# A nanobody against a Clostridium tetani DUF3888 protein

The target is a DUF3888 domain-containing protein from Clostridium tetani, possibly a single domain of it: MKFMLTTPYNAPKHSQEELYQDILYSMLIPYIQKSVDDYYTKFLSIKPIVDPMSIDILSVERPNWYRTFYFVIKMKVMPYVGSHNTVGIDHITITVDGIGEVKVNDFEHIEDCPC

The starting binder is a nanobody, numbered sequentially along its chain: QVQLVESGGGLVQAGGSLRLSCAASERLFSNSTMGWFRQAPGKEREFVAAIDWSGGYADYADSVKGRFTISRDNNKNTISLQMNSLKPEDTAVYYCAARDTTVTSSGPKTKDHWGQGTQVTVSS

Backbone model:
């Protein structure tokens, strides 16, 4: 079910939601950064960095039956080099299951930057 | 091409117990959330219970909580439904189901697989 979460979501500043979302980003960064590295090493000698503060959640879905713990998260990231020179816009699709296993299911390069 | 096979249905008196089983192919069992649905005559098919592929979470319809238990046997590629304290209202055809989910850039795509059903009849 994705219609309630298909738009980018910005939690209210200083809210509990913002805190939980930042914790989620912190936990996901290793997987996100690896996916970015795998793509950009084909073109760049320096590995671009993903700032957790720049991540946008595009959708969050629970595709299985009620209260099952399997989640699908799609995110937009804007990796950068040097003094925050964005090199691209990418979409990453990640799944999380009930034992905490995280998998990157898809990496989609959307746009080369500067943007 | 039989992917889900139920067994264990039958006739039982109110207050009694039955245990349903569902065997699945290895691929489907390993990659799906599995569960039980039921359909009484003249009613829509309704959710009864589900268990994720990890075995970590089981969930139940309110009408069966405390009476029914879903379990998973990874060695036999089966799930079971232990049904206790049965009531006439539990009379239905019980279907084993598996939800096979594929995740792409477009999001999750699901496909549901159904068994043939097994009749449970609870006499008053």

The site comprises the target's P63–Y70 loop, its G98–I99 loop, and strand residues including E61, V72, K74, T95, D97, N105 and D106. The binder meets it with all three CDRs and some framework. All structures and binding effects here are computed, not measured. Each mutant is built on the best design so far, the incumbent, and compared with it.

## CDR2 beside the target's F69

The binder's Y57 rests against the target's F69. Y57F is predicted to leave affinity as is, so the incumbent stays. The ring now meets the target's G98 and I99, and the binder's A50 picks up the target's W65. The hydroxyl seems dispensable here.

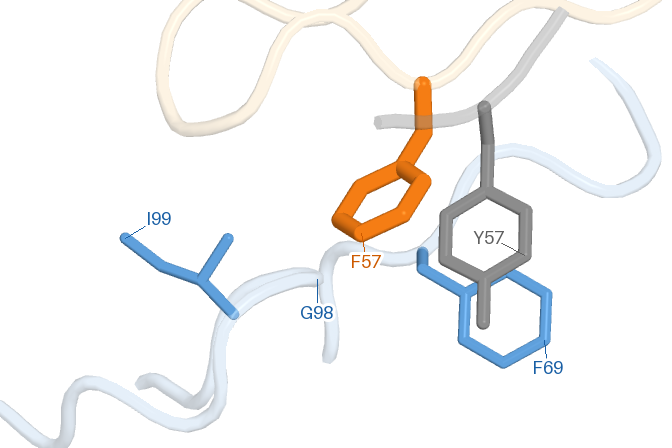
Y57F by the target's F69, G98 and I99, with the old side chain gray, the new one orange and target residues blue. Dashes in these pictures mark polar contacts in a single prediction; the text follows the consensus of the predictions, so the two can differ.

## CDR3 and its neighbours

T101Q replaces a CDR3 threonine that touches the target's P63 and Y70 and hydrogen-bonds to its N64. Predicted binding is diminished, and the mutant has no reliable placement. Glutamine may be too long for this spot.

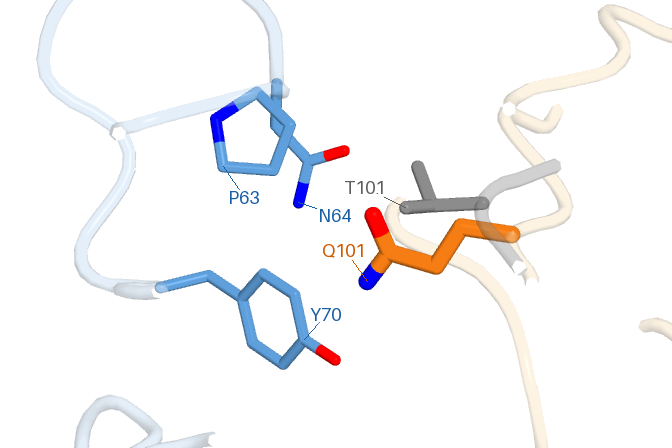
T101Q with the target's P63, N64 and Y70.

V103H and S105K come together. The valine lies against the target's Y70, V72, T95 and N105, while the serine touches the target's D106 and hydrogen-bonds through its backbone to K74. Modelled binding worsens, with no dependable pose. Either larger side chain could crowd the strands.

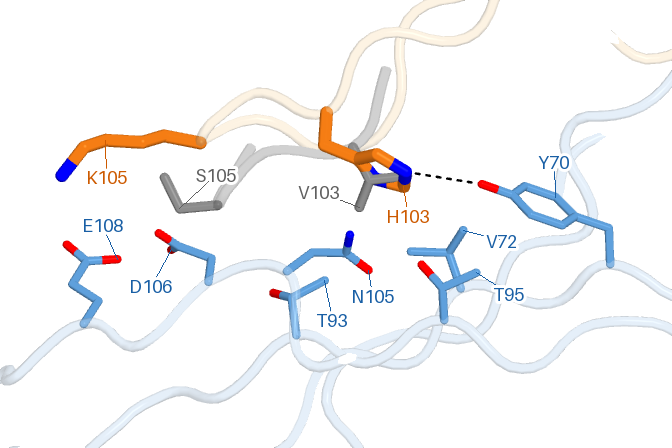
V103H and S105K near the target's Y70, V72, T95, N105 and D106.

D52E lengthens a CDR2 residue that grazes the target's G98, while V103T puts a hydroxyl into the valine's contact with the strands. Think of the pair as a predicted downgrade. The complex is left uncertain; polarity beside the target's V72 or extra length at 52 could be responsible.

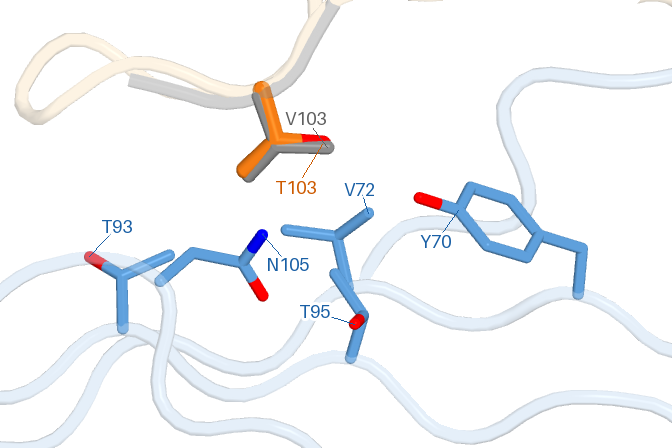
V103T among the target's Y70, V72, T95 and N105.

The binder's R99 hydrogen-bonds to the backbone of the target's P63 and leans on N64 and W65. With R99E, affinity is expected to decrease. No convincing pose emerges, plausibly because glutamate is shorter and cannot donate a hydrogen bond to a backbone carbonyl.

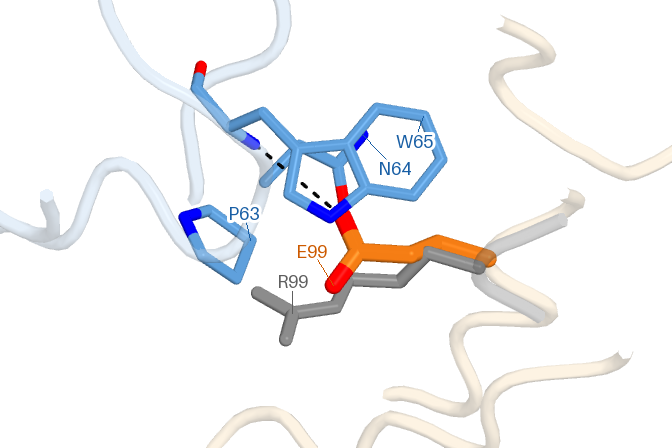
R99E with the target's P63, N64 and W65.

G107H adds a ring where CDR3 only brushes the target's E61. The target is predicted to find this mutant a looser partner. Its placement is unresolved, so I can only suggest that the loop needs glycine's small size or backbone freedom.

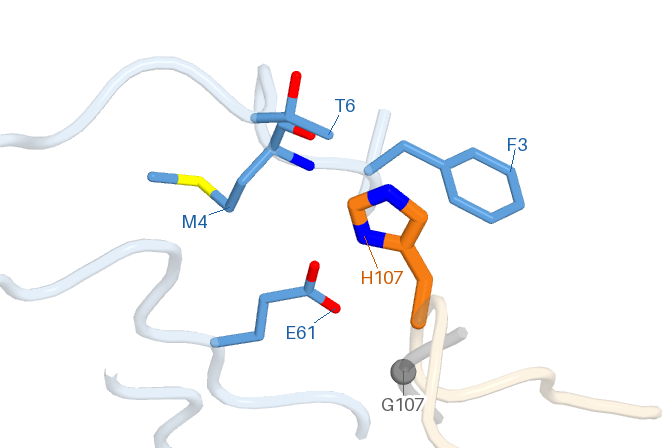
G107H near the target's F3, M4, T6 and E61.

T33A trims a CDR1 threonine that hydrogen-bonds to the target's N64 and touches W65, and S105G removes the side chain next to the target's D106. Together they improve predicted affinity, and this mutant becomes the incumbent. A33 still touches N64, and G105 keeps the backbone bond to the target's K74. The lost contacts don't explain a gain, and this comparison cannot divide the credit.

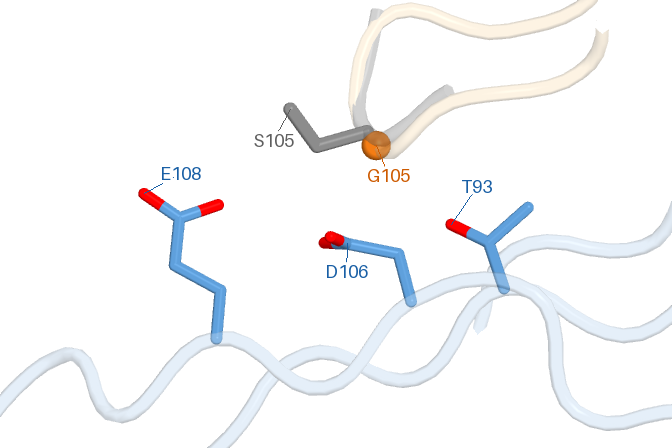
S105G near the target's T93, D106 and E108.

The binder's T101 now touches the target's P63 and hydrogen-bonds to N64. Computed binding is unaffected by T101V, which is not kept. Valine gives up the bond but meets both P63 and Y70. Taken with the glutamine result, this suggests that a compact, branched shape matters more than the hydroxyl.

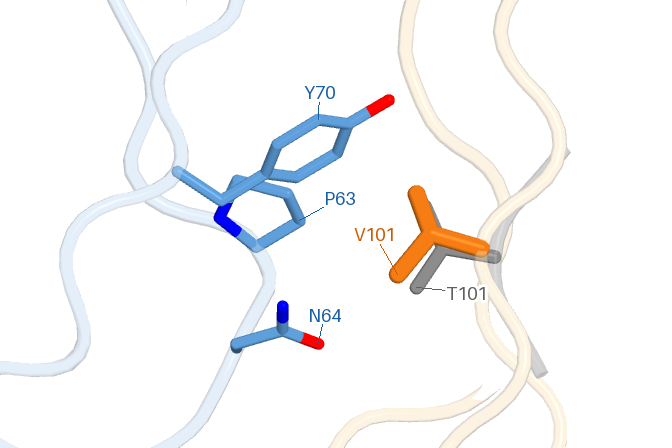
T101V with the target's P63, N64 and Y70.

## CDR2 and CDR3 on either side of the target's P63–Y70 loop

D52G removes an aspartate that skims the target's F69 and G98. Predicted binding improves, and the substitution is carried forward. Glycine only just reaches the target's T68, but the binder's Y57 gains the target's G98 and the binder's D59 gains Y66. Removing a poorly engaged charge probably lets CDR2 settle closer.

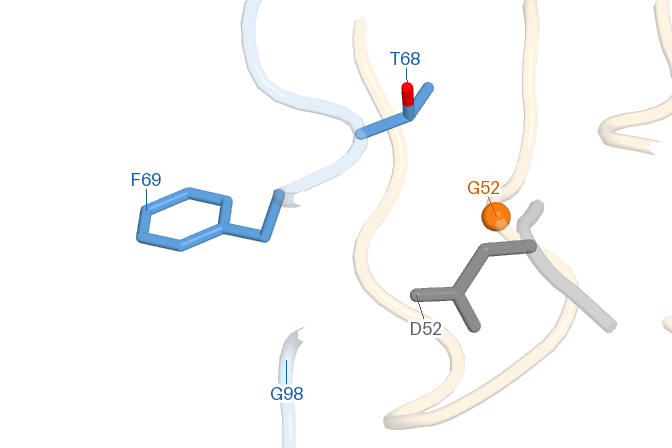
D52G near the target's T68, F69 and G98.

G105N and P108M alter the glycine bonded to the target's K74 and a proline seated against the target's E61, P63 and V72. The pair is a large predicted downgrade, with no trustworthy pose. Exchanging glycine and proline could reshape CDR3, though their effects cannot be separated.

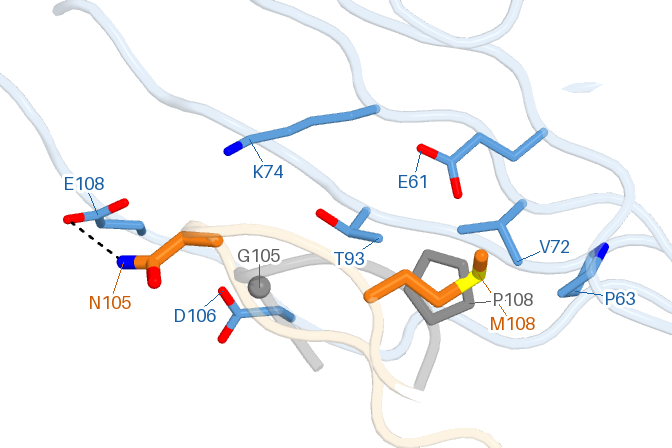
G105N and P108M with the target's E61, P63, V72, K74 and D106.

Y57F returns, at a ring now touching the target's F69 and G98, along with G105S at the K74 backbone contact. Affinity is expected to fall. F57 keeps both neighbours, and S105 keeps the bond and regains the target's D106. The binder's S54 gains the target's I99, while its D59 loses R67. These shifts offer no clear cause.

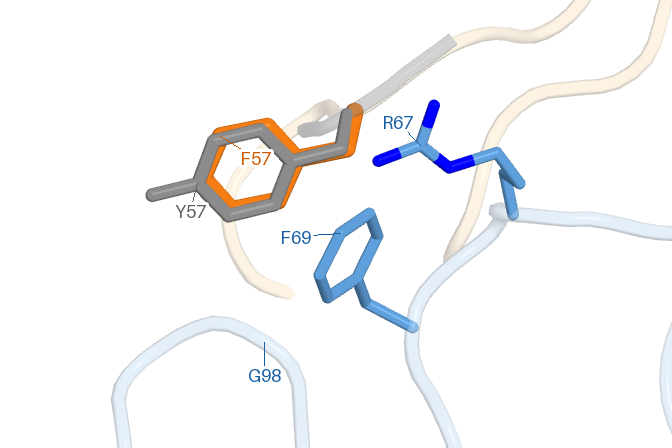
Y57F with the target's R67, F69 and G98.

Y57F is then made alone, at the same tyrosine against the target's F69 and G98. The target should find it an unchanged partner by prediction, and the incumbent stays. Both contacts persist. That points to serine as the liability in the preceding pair, and suggests that position 105 prefers glycine's flexibility or lack of bulk.

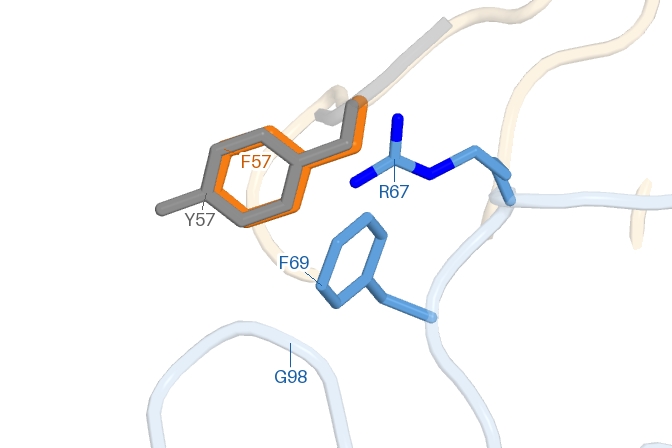
Y57F alone, beside the target's R67, F69 and G98.

The binder's A50 sits against the target's W65. A50V weakens predicted affinity. Valine keeps W65 and adds the target's T68, which the binder's Y57 also reaches, but the binder's D59 loses Y66. The extra bulk probably nudges the target loop out of its preferred seat.

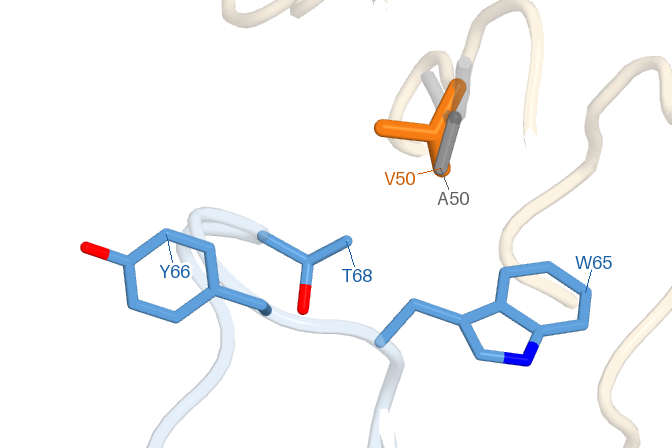
A50V with the target's W65, Y66 and T68.

W53L shrinks a CDR2 tryptophan lying on the target's Y70. Modelled binding is enhanced, and this is the new incumbent. Leucine makes no consistent target contact, so any benefit is probably indirect: losing the large ring may let neighbouring residues fit better.

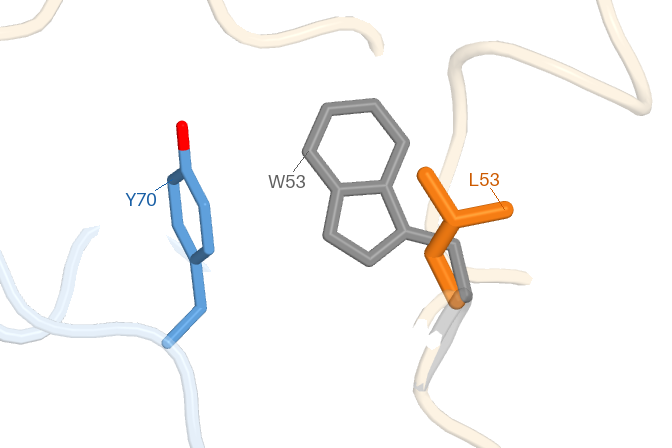
W53L beside the target's Y70.

R99Y replaces the arginine that bonds to the target's P63 backbone and lies against W65, while T104V changes a residue at the fringe of the target's T93 and D106. Predicted binding worsens sharply, and no credible pose is found. Given R99E, I suspect the loss of arginine, but T104V is never tested alone.

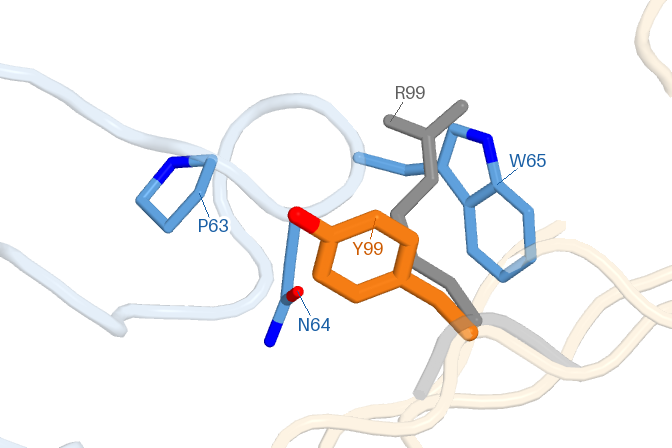
R99Y, laid onto the earlier design's pose, with the target's P63, N64 and W65.

## CDR2 from the target's Y66 to D97

D59R reverses the charge of a binder residue touching the target's Y66. Think of it as a major predicted downgrade. Arginine hydrogen-bonds to the Y66 backbone and contacts both Y66 and R67. However, the binder's S54 loses the target's D97, and its Y57 loses a contact and backbone hydrogen bond with G98. A long cation beside the target's R67 may displace CDR2.

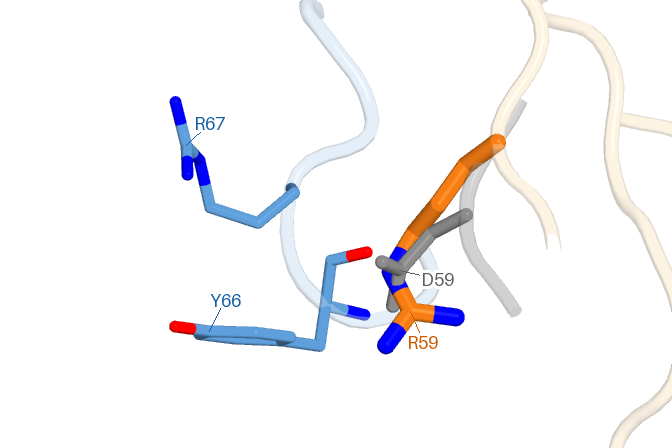
D59R with the target's Y66 and R67.

S54P replaces the serine hydrogen-bonded to the target's D97, and Y57V replaces the ring that spans the target's F69 and G98 and bonds to the latter's backbone. Affinity is expected to decrease. Proline merely grazes the target's I99, and valine keeps only F69. Either loss could loosen this edge.

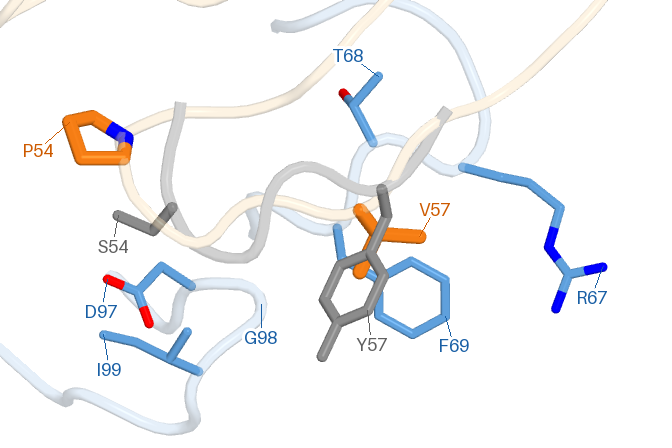
S54P and Y57V with the target's F69, D97, G98 and I99.

S54G removes the side chain that touches and bonds to the target's D97. The prediction is a looser partner. Glycine has only a glancing contact with the target's I99. The binder's L53 gains the target's Y70, but its Y57 loses the bond to G98. A side chain at 54 may help hold CDR2 in register.

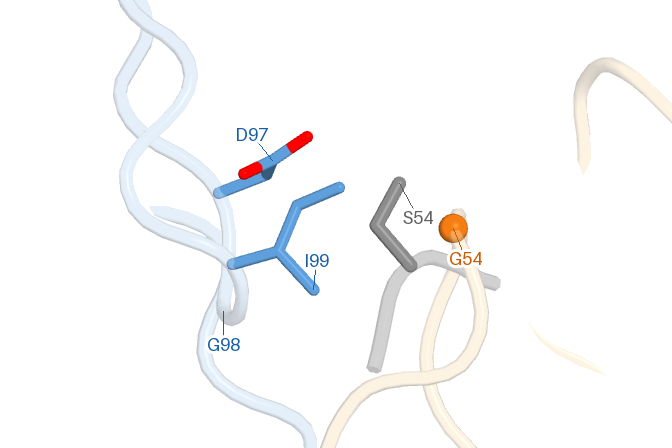
S54G near the target's D97, G98 and I99.

S54A takes only the hydroxyl from that same D97-bonded serine. Predicted affinity is left as is, and serine is retained. Alanine touches the target's D97 and I99 without the hydrogen bond, so a small side chain filling the space appears sufficient.

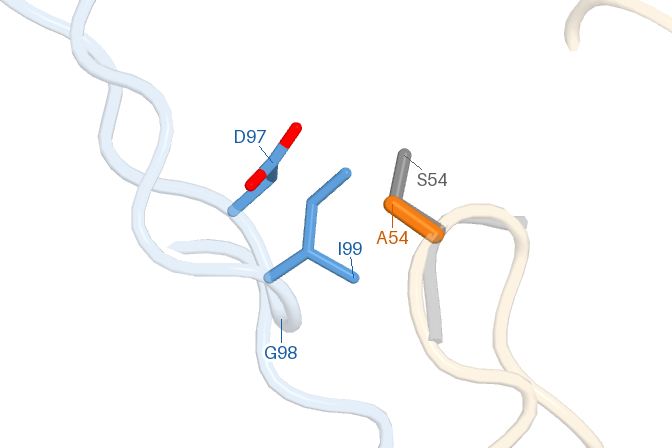
S54A with the target's D97, G98 and I99.

## The assembled interface

The best design carries T33A, D52G, W53L and S105G. It is predicted to bind far better than the start, with a confidently modelled interface.

Its sequence is: QVQLVESGGGLVQAGGSLRLSCAASERLFSNSAMGWFRQAPGKEREFVAAIGLSGGYADYADSVKGRFTISRDNNKNTISLQMNSLKPEDTAVYYCAARDTTVTGSGPKTKDHWGQGTQVTVSS

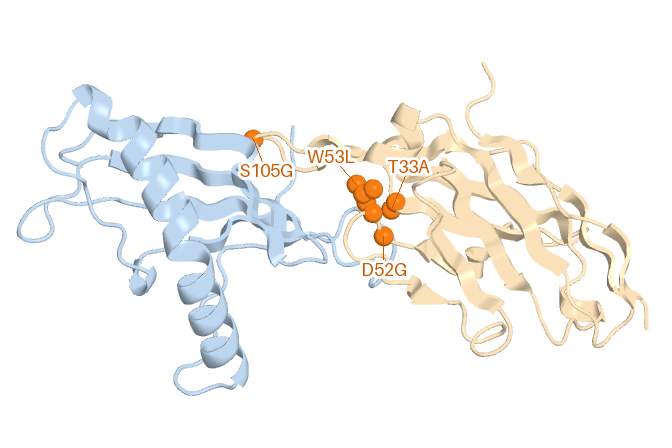
The final complex, with the target pale blue, the binder pale orange and side chains that differ from the start as orange spheres.

The predictions favor enclosing the target's W65 with the binder's A33, F37, A50, A97 and R99. Position 50 does best small, and 99 as an arginine that can bond to the target's P63 backbone. Position 101 suits a compact threonine or valine. Across the target's strands, the models favor keeping the binder's hydrophobic V103 and P108, though these were changed only in pairs, along with glycines at 105 and 107.

In CDR2, they favor glycine at 52, leucine over tryptophan at 53, and serine or alanine at 54 against the target's D97. An aromatic ring at 57 covers the target's F69 and G98, although phenylalanine was tried only before the tyrosine's bond to G98 appeared. Avoid arginine at 59 near the target's R67, and avoid adding bulk merely to gain contacts: every substitution carried forward makes a side chain smaller.